The target was a fibronectin type III domain-containing protein from Bacillaceae.

Target sequence: TDLRNRGKQQVNSLTKKLLPDAPAGLTAGTPTATSVSLSWEAVTHESGISEYRIYQDGVQVGTSATSSYQVTGLTAETTYNFEVTTVSQGIESNKSVAVSVTTAAA

Starting minibinder sequence: SSFRERMARIGRRRMRLLKILQRIFDELEGADDPLEVFEKHEDEFEETAEELEDLAEDDELGLSFLRRAKEIFREFKRAVQ

Structure prediction before any mutation:
């Protein structure tokens, strides 16, 4: 057990150095029939942040260099789930807590 | 571009090595033969490490990560022999 605990601690330390945080505070603005603005808390990492990736119902739909993204091309009166990840030095974070958005009537 | 694709490949190998190490230490819980746990994953670990070394040839962050990951694997494998 001591060997296992020491090993897990070293792996956790390596993980903390390389894995960026998932974005927190993902929120959506008021959607239109075809679009919605997403925003989140900017992530910091010792190695810097390359980009954020935006997922719509599990499929990547875009990237952003800043802590916001405008989703377009949506269908009216439809519910979508959005998640965002952080990328640092080629390593992608876990996905954020999802936000659910129902678009407006056309 | 070529640089973003190279960084993505490096990132995937880093994450793969990390997941292998995590799995090893999780499997050690309750293992009757700890050496077998390391040996079970050794081929995948070494193959991934070699790929990462080739990709991260002049990337100091990638090489530092690789050195540390190898140290963890080899040190703890030796400890159970």
């Amino acid at each position: 057990t001591d060997l296992r605990n020491r090993g897990k601690q070293q792996v956790n330390s390596l993980t903390k150095k390389l894995l960026p945080d998932a974005p927190a505070g993902l929120t959506a603005g008021t959607p239109t029939a075809t679009s919605v603005s997403l925003s989140w808390e900017a992530v910091t990492h010792e190695s810097g942040i390359s980009e954020y990736r935006i997922y719509q119902d599990g499929v990547q739909v875009g990237t952003s260099a800043t802590s916001s993204y405008q989703v377009t091309g949506l269908t009216a009166e439809t519910t979508y789930n959005f998640e965002v990840t952080t990328v640092s030095q080629g390593i992608e974070s876990n996905k954020s807590v999802a936000v659910s958005v129902t678009t407006a009537a056309a | 571009s070529s640089f973003r694709e190279r960084m993505a490949r490096i990132g995937r190998r880093r994450m793969r090595l990390l997941k292998i190490l995590q799995r090893i230490f999780d499997e050690l819980e309750g293992a009757d033969d700890p050496l077998e746990v390391f040996e079970k994953h050794e081929d995948e670990f070494e193959e991934t490490a070699e790929e990462l070394e080739d990709l991260a040839e002049d990337d100091e962050l990638g090489l530092s990560f690789l050195r540390r990951a190898k140290e963890i694997f080899r040190e703890f494998k030796r400890a159970v022999q």

All structures were modeled, and every statement about binding is a prediction drawn from a computed interface score rather than a measurement.

A8L/F25S/A79P underperformed the starting design in silico and could not be placed reliably on the target. Binder F25, in helix 1, had rested against target G7, K8 and V11, a surface that serine is probably too small to cover. Proline may also have distorted helix 3 where A79 had met target L3.

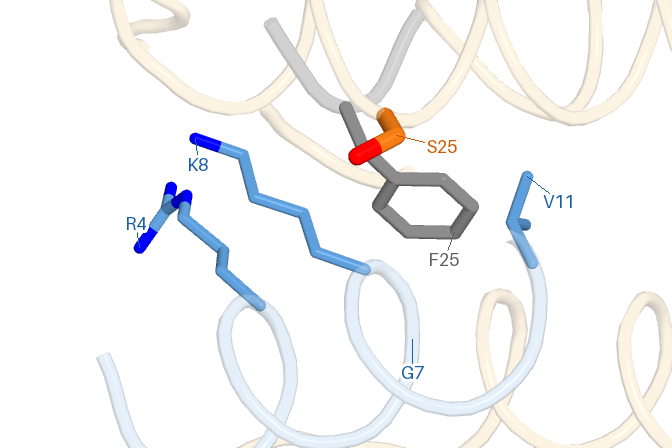
F25S is shown with target R4, G7, K8 and V11, with the old side chain gray, the new one orange and target residues blue. These views use one predicted model apiece and draw its polar contacts as dashes; some don't hold up in repeat predictions, and the text doesn't count them.

Q22I/F25H/L28Y/F65M scored far below the parent, and its binding geometry was uncertain. The edits replaced both the F25 ring and the F65 ring, which had lain against target L14 and L18. Polar histidine and flexible methionine may have matched these nonpolar surfaces poorly.

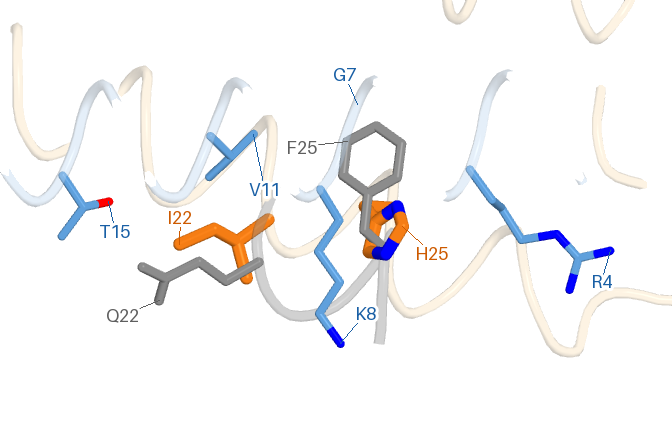
F25H and Q22I are shown with target R4, G7, K8, V11 and T15.

G11M/E29Q/R68K/E75R was predicted to destabilize the complex greatly. No dependable model emerged, but binder G11 had sat close to target G90 and I91, where methionine might not fit. Lysine may also have failed to reproduce the hydrogen bond from binder R68 to target Q10.

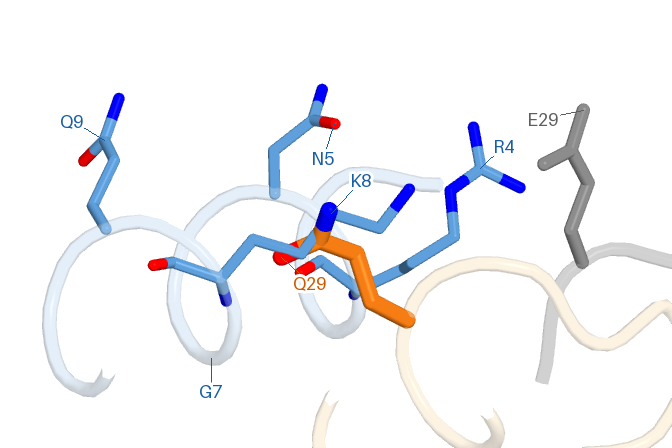
E29Q, overlaid on the earlier pose, is shown with target R4, N5, G7, K8 and Q9.

With F25E/D26N/I72F, predicted binding was sharply reduced and the pose was unresolved. Glutamate put a charge where the F25 ring had been, while asparagine could not retain the salt bridge between binder D26 and target K8.

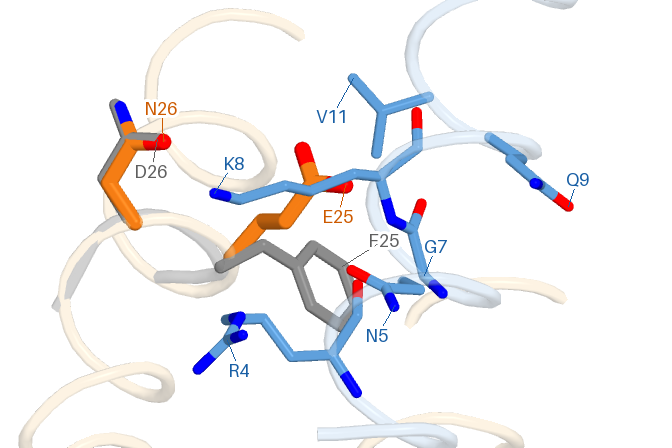
F25E and D26N, overlaid on the earlier pose, are shown with target R4, N5, G7, K8, Q9 and V11.

A8L/E29A/A79G left predicted binding essentially unchanged. Binder L8 remained peripheral, A29 still lay against target R4, and G79 only grazed target L3. The carboxylate at 29 and the methyl group at 79 therefore seemed dispensable in this setting.

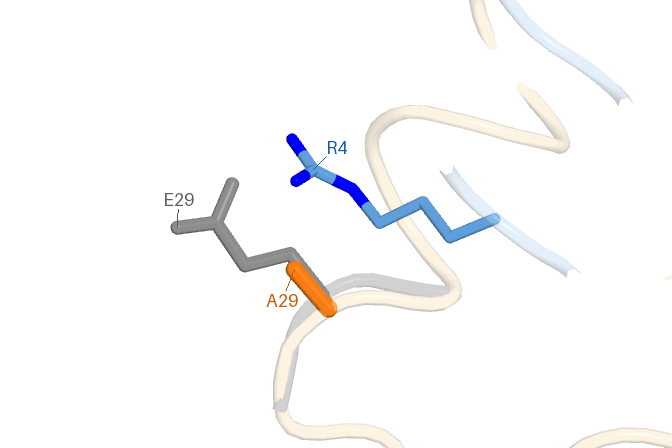
E29A is shown with target R4, with the old binder superposed on the new pose.

R4Y/F76R/A79V was inferior by the score and lacked a trustworthy pose. Binder R4 had formed a salt bridge with target E51, and F76, in helix 3, had covered target L3, R6, G7 and Q10. Arginine at 76 may have been repelled by target R6.

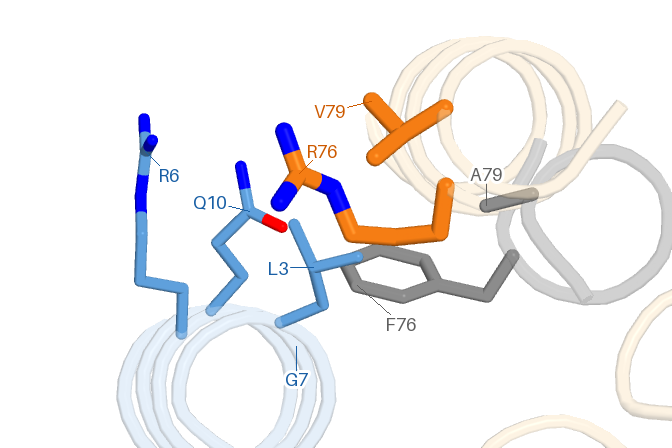
F76R and A79V are shown with target L3, R6, G7 and Q10.

R14K/L18I outperformed the parent in silico by a wide margin and replaced it. In helix 1, K14 kept arginine's contact with target L18 and added a hydrogen bond to Q89 in a target loop. Binder I18 met target T15, as leucine had. The new bond offered a plausible explanation, although neither edit was tested alone.

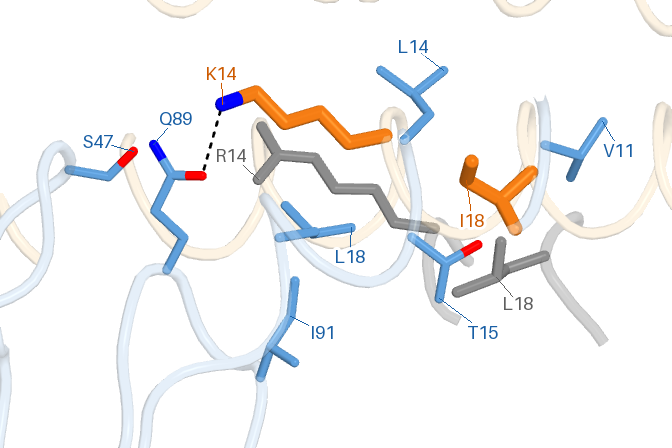
L18I and R14K are shown with target V11, L14, T15, L18, S47, Q89 and I91.

G11Y/M15L/F25N/E29A scored far below the new parent and gave no convincing complex. Tyrosine may have crowded target Q89 and I91, and asparagine offered little to replace the packing of F25. Alanine also removed the salt bridge that binder E29 made with target R4 in this parent.

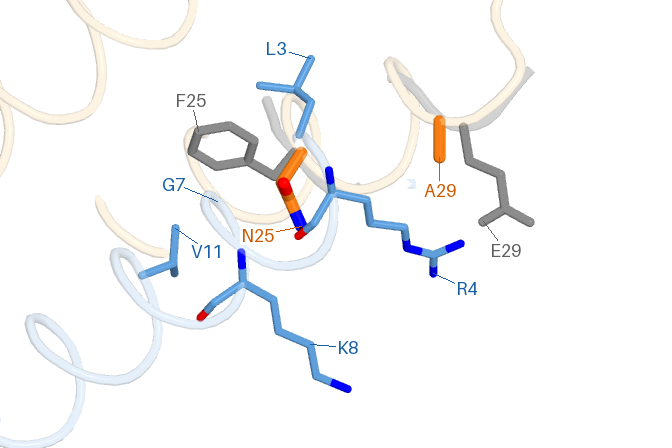
F25N and E29A are shown with target L3, R4, G7, K8 and V11.

R4H/A8I/E29L was superior by the score and was carried forward. Binder position 4 lost its contact with target S50, and I8 stayed at the margin near target Q89 and G90. Loop residue L29 lay against target R4 without the former salt bridge. Leucine may suit the aliphatic stem of that arginine, but the contacts did not clearly explain the gain.

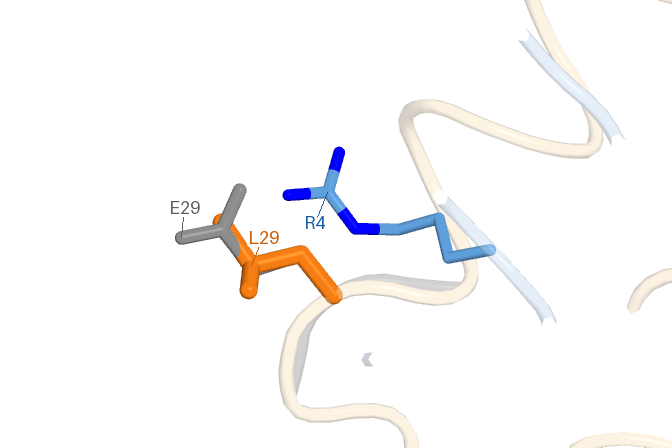
E29L is shown with target R4.

Predicted binding was greatly reduced for M7R/G11N/K14R/F25R, whose placement was unreliable. The variant reversed the K14 edit, putting its bond to target Q89 at risk, and substituted a positive charge for the F25 ring beside target K8.

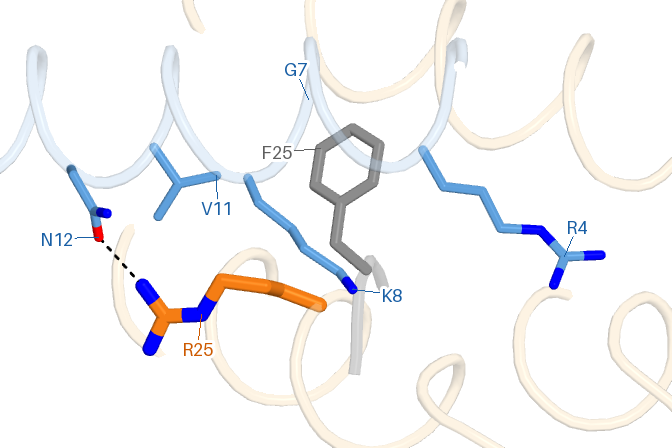
F25R is shown with target R4, G7, K8, V11 and N12.

L21Y/F25E/L29Y underperformed badly in silico, with no well-defined pose. Binder L21 and F25 had both contacted target V11, so a bulkier residue at one position and a charged one at the other probably disrupted that shared patch.

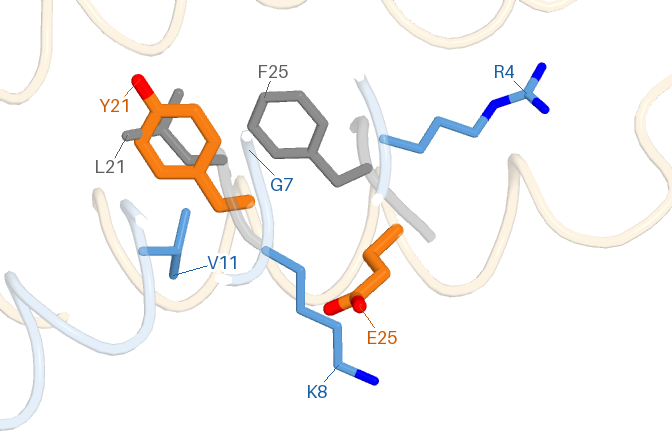
F25E and L21Y are shown with target R4, G7, K8 and V11.

M7Q/D32E/E57Q/L61P was predicted to stabilize the complex and became the parent. Whereas M7 had only brushed target Q89, Q7 lay against it and formed a hydrogen bond, as paired amides can. Binder I10 also gained contact with Q89, and K14 gained a hydrogen bond to target S47. P61 preserved leucine's contact with target E46, while positions 32 and 57 stayed off the interface. Closer engagement of the target loops was a likely cause, though no single edit could be credited.

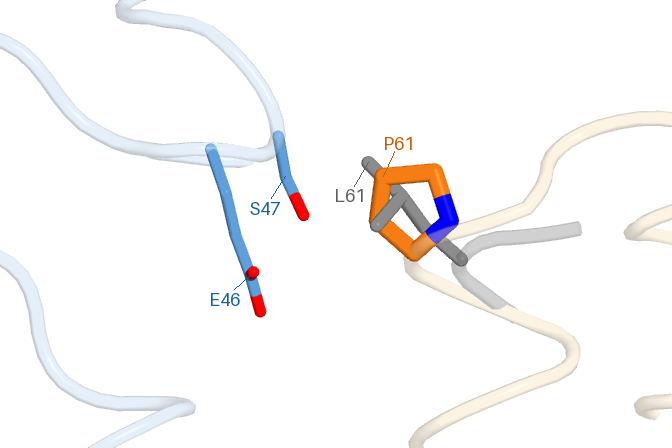
L61P is shown with target E46 and S47.

For R12Q/R68D, predicted binding was about the same, and the parent was retained. Binder position 12 made no lasting contact with either side chain. D68 remained against target L14 and exchanged the hydrogen bond to target Q10 for a salt bridge with target K17, which may have compensated.

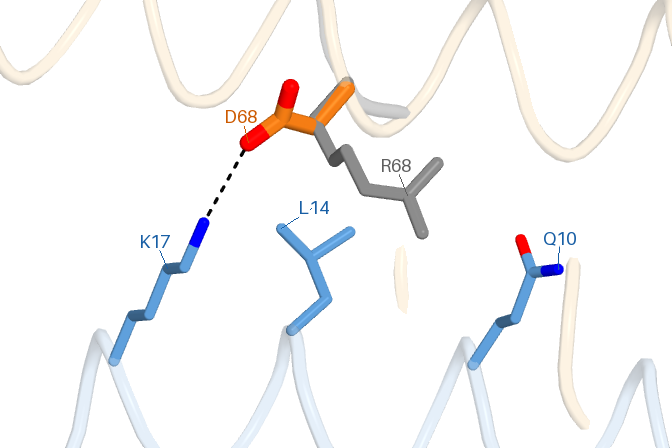
R68D is shown with target Q10, L14 and K17.

I8A/Q22E/F25W/F76S was markedly inferior by the score. Binder positions 8 and 22 remained marginal, and W25 still covered target G7, K8 and V11, though the backbone hydrogen bond to target R4 disappeared. S76 only skimmed target L3, giving up the broad contact of phenylalanine. The binder also lost its I10 contact with target Q89 and its D26 salt bridge with target K8. Removing the ring at 76 probably contributed, but tryptophan may have too.

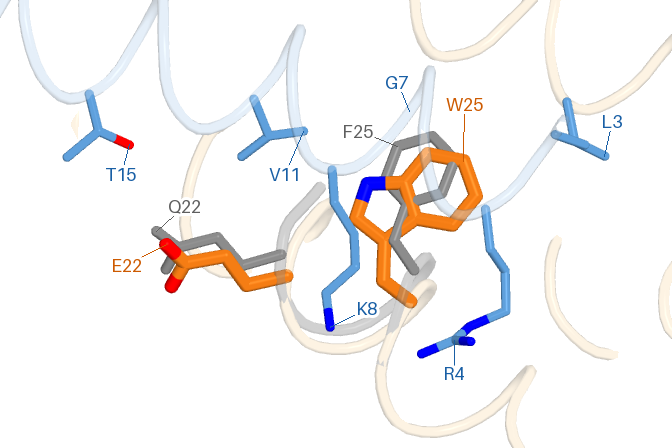
F25W and Q22E are shown with target L3, R4, G7, K8, V11 and T15.

I10N/I18Y/F25E/R68Y was predicted to be strongly destabilizing and could not be positioned with confidence. Binder I18 had nestled against target V11, L14 and T15, where tyrosine may have been too large. The variant also made the packing residues at 10 and 25 polar.

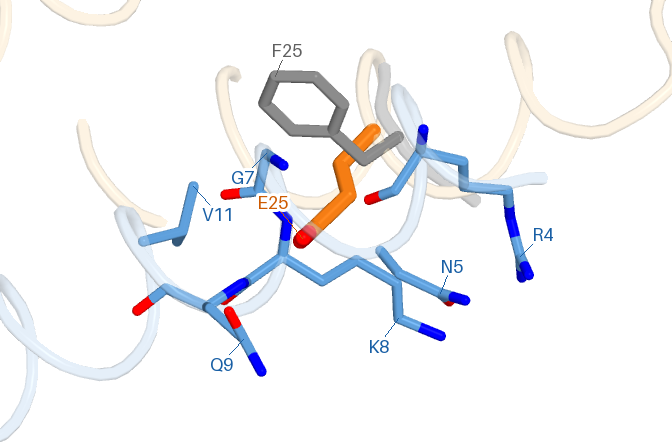
F25E, overlaid on the earlier pose, is shown with target R4, N5, G7, K8, Q9 and V11.

H4R/E46D/R68D scored far below the parent, and its pose was doubtful. The contacts did not account for this: binder H4 and E46 had not steadily touched the target, and D68 had been tolerated alongside Q12. The effect of an edit may thus depend on what accompanies it.

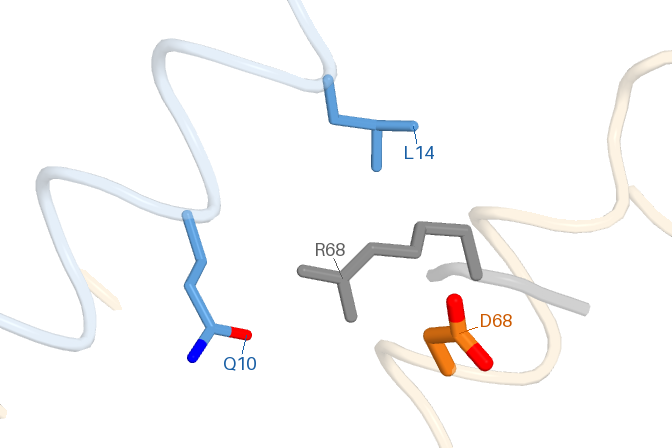
R68D, overlaid on the earlier pose, is shown with target Q10 and L14.

Q7L/F25L/D26S/A79R greatly reduced predicted binding and yielded no reliable arrangement. Leucine could not maintain the Q7 hydrogen bond to target Q89, nor serine the D26 salt bridges to target R4 and K8. The F25 ring was lost as well.

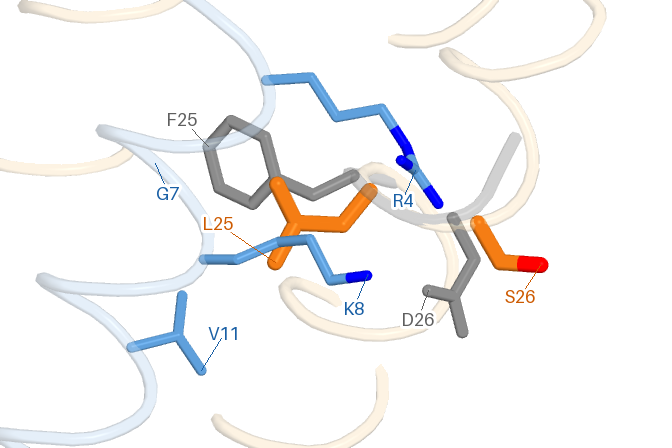
F25L and D26S, overlaid on the earlier pose, are shown with target R4, G7, K8 and V11.

F25L/I72M underperformed the parent in silico. L25 still met target G7 and K8 but lost V11 and the backbone hydrogen bond to target R4. M72 reached beyond target Q10 to V11 and L14, and binder Q22 and F76 also gained contact with V11. However, F76 no longer lay against target R6 and Q10, suggesting that the rearranged packing was a poorer substitute for the original.

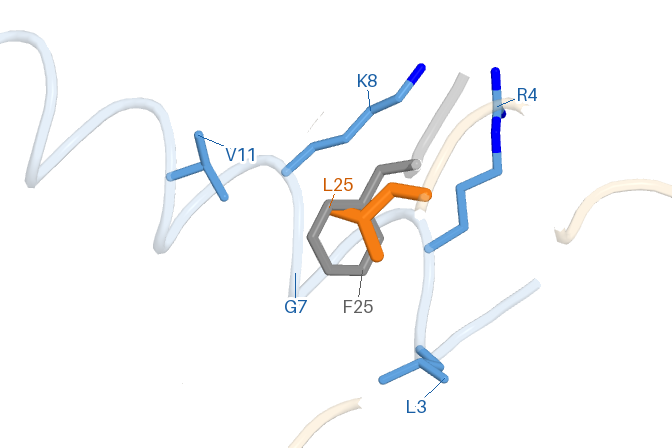
F25L is shown with target L3, R4, G7, K8 and V11.

The best design overall carried R4H/M7Q/A8I/R14K/L18I/E29L/D32E/E57Q/L61P. It scored far above the starting design, and its interface was modeled with confidence.

Final sequence: SSFHERQIRIGRRKMRLIKILQRIFDELLGAEDPLEVFEKHEDEFEETAEELEDLAQDDEPGLSFLRRAKEIFREFKRAVQ

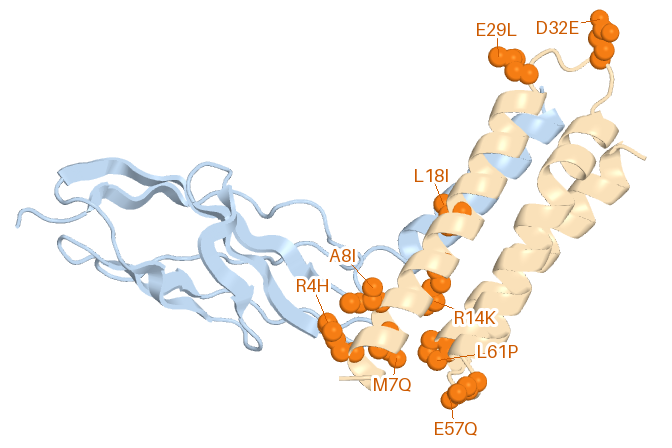
The whole final complex is shown with the target pale blue, the binder pale orange and the side chains that differ from the start as orange spheres.

The predictions favored a binder that covered the target's helical face, from L3 to L18, with nonpolar side chains from helices 1 and 3. Binder F25 lay over target G7, K8 and V11, and F76 over target L3, R6, G7 and Q10. Every variant replacing either phenylalanine scored lower, although each carried other edits. Binder I18, L21, F65 and I72 extended this packing, while M15 reached target L18 and I91 and L29 rested on target R4.

Around that core, the predictions favored hydrogen-bonding side chains toward the target loops, with Q7 and K14 engaging Q89 and K14 also reaching S47. An acidic residue at binder position 26 complemented target R4 and K8. Position 68 accepted arginine or, in one context, aspartate. Changes to avoid, judging from combined edits, were small, polar or charged residues at 25 and 76, any enlargement of G11, tyrosine at 18 or 21, and loss of the charge at 26.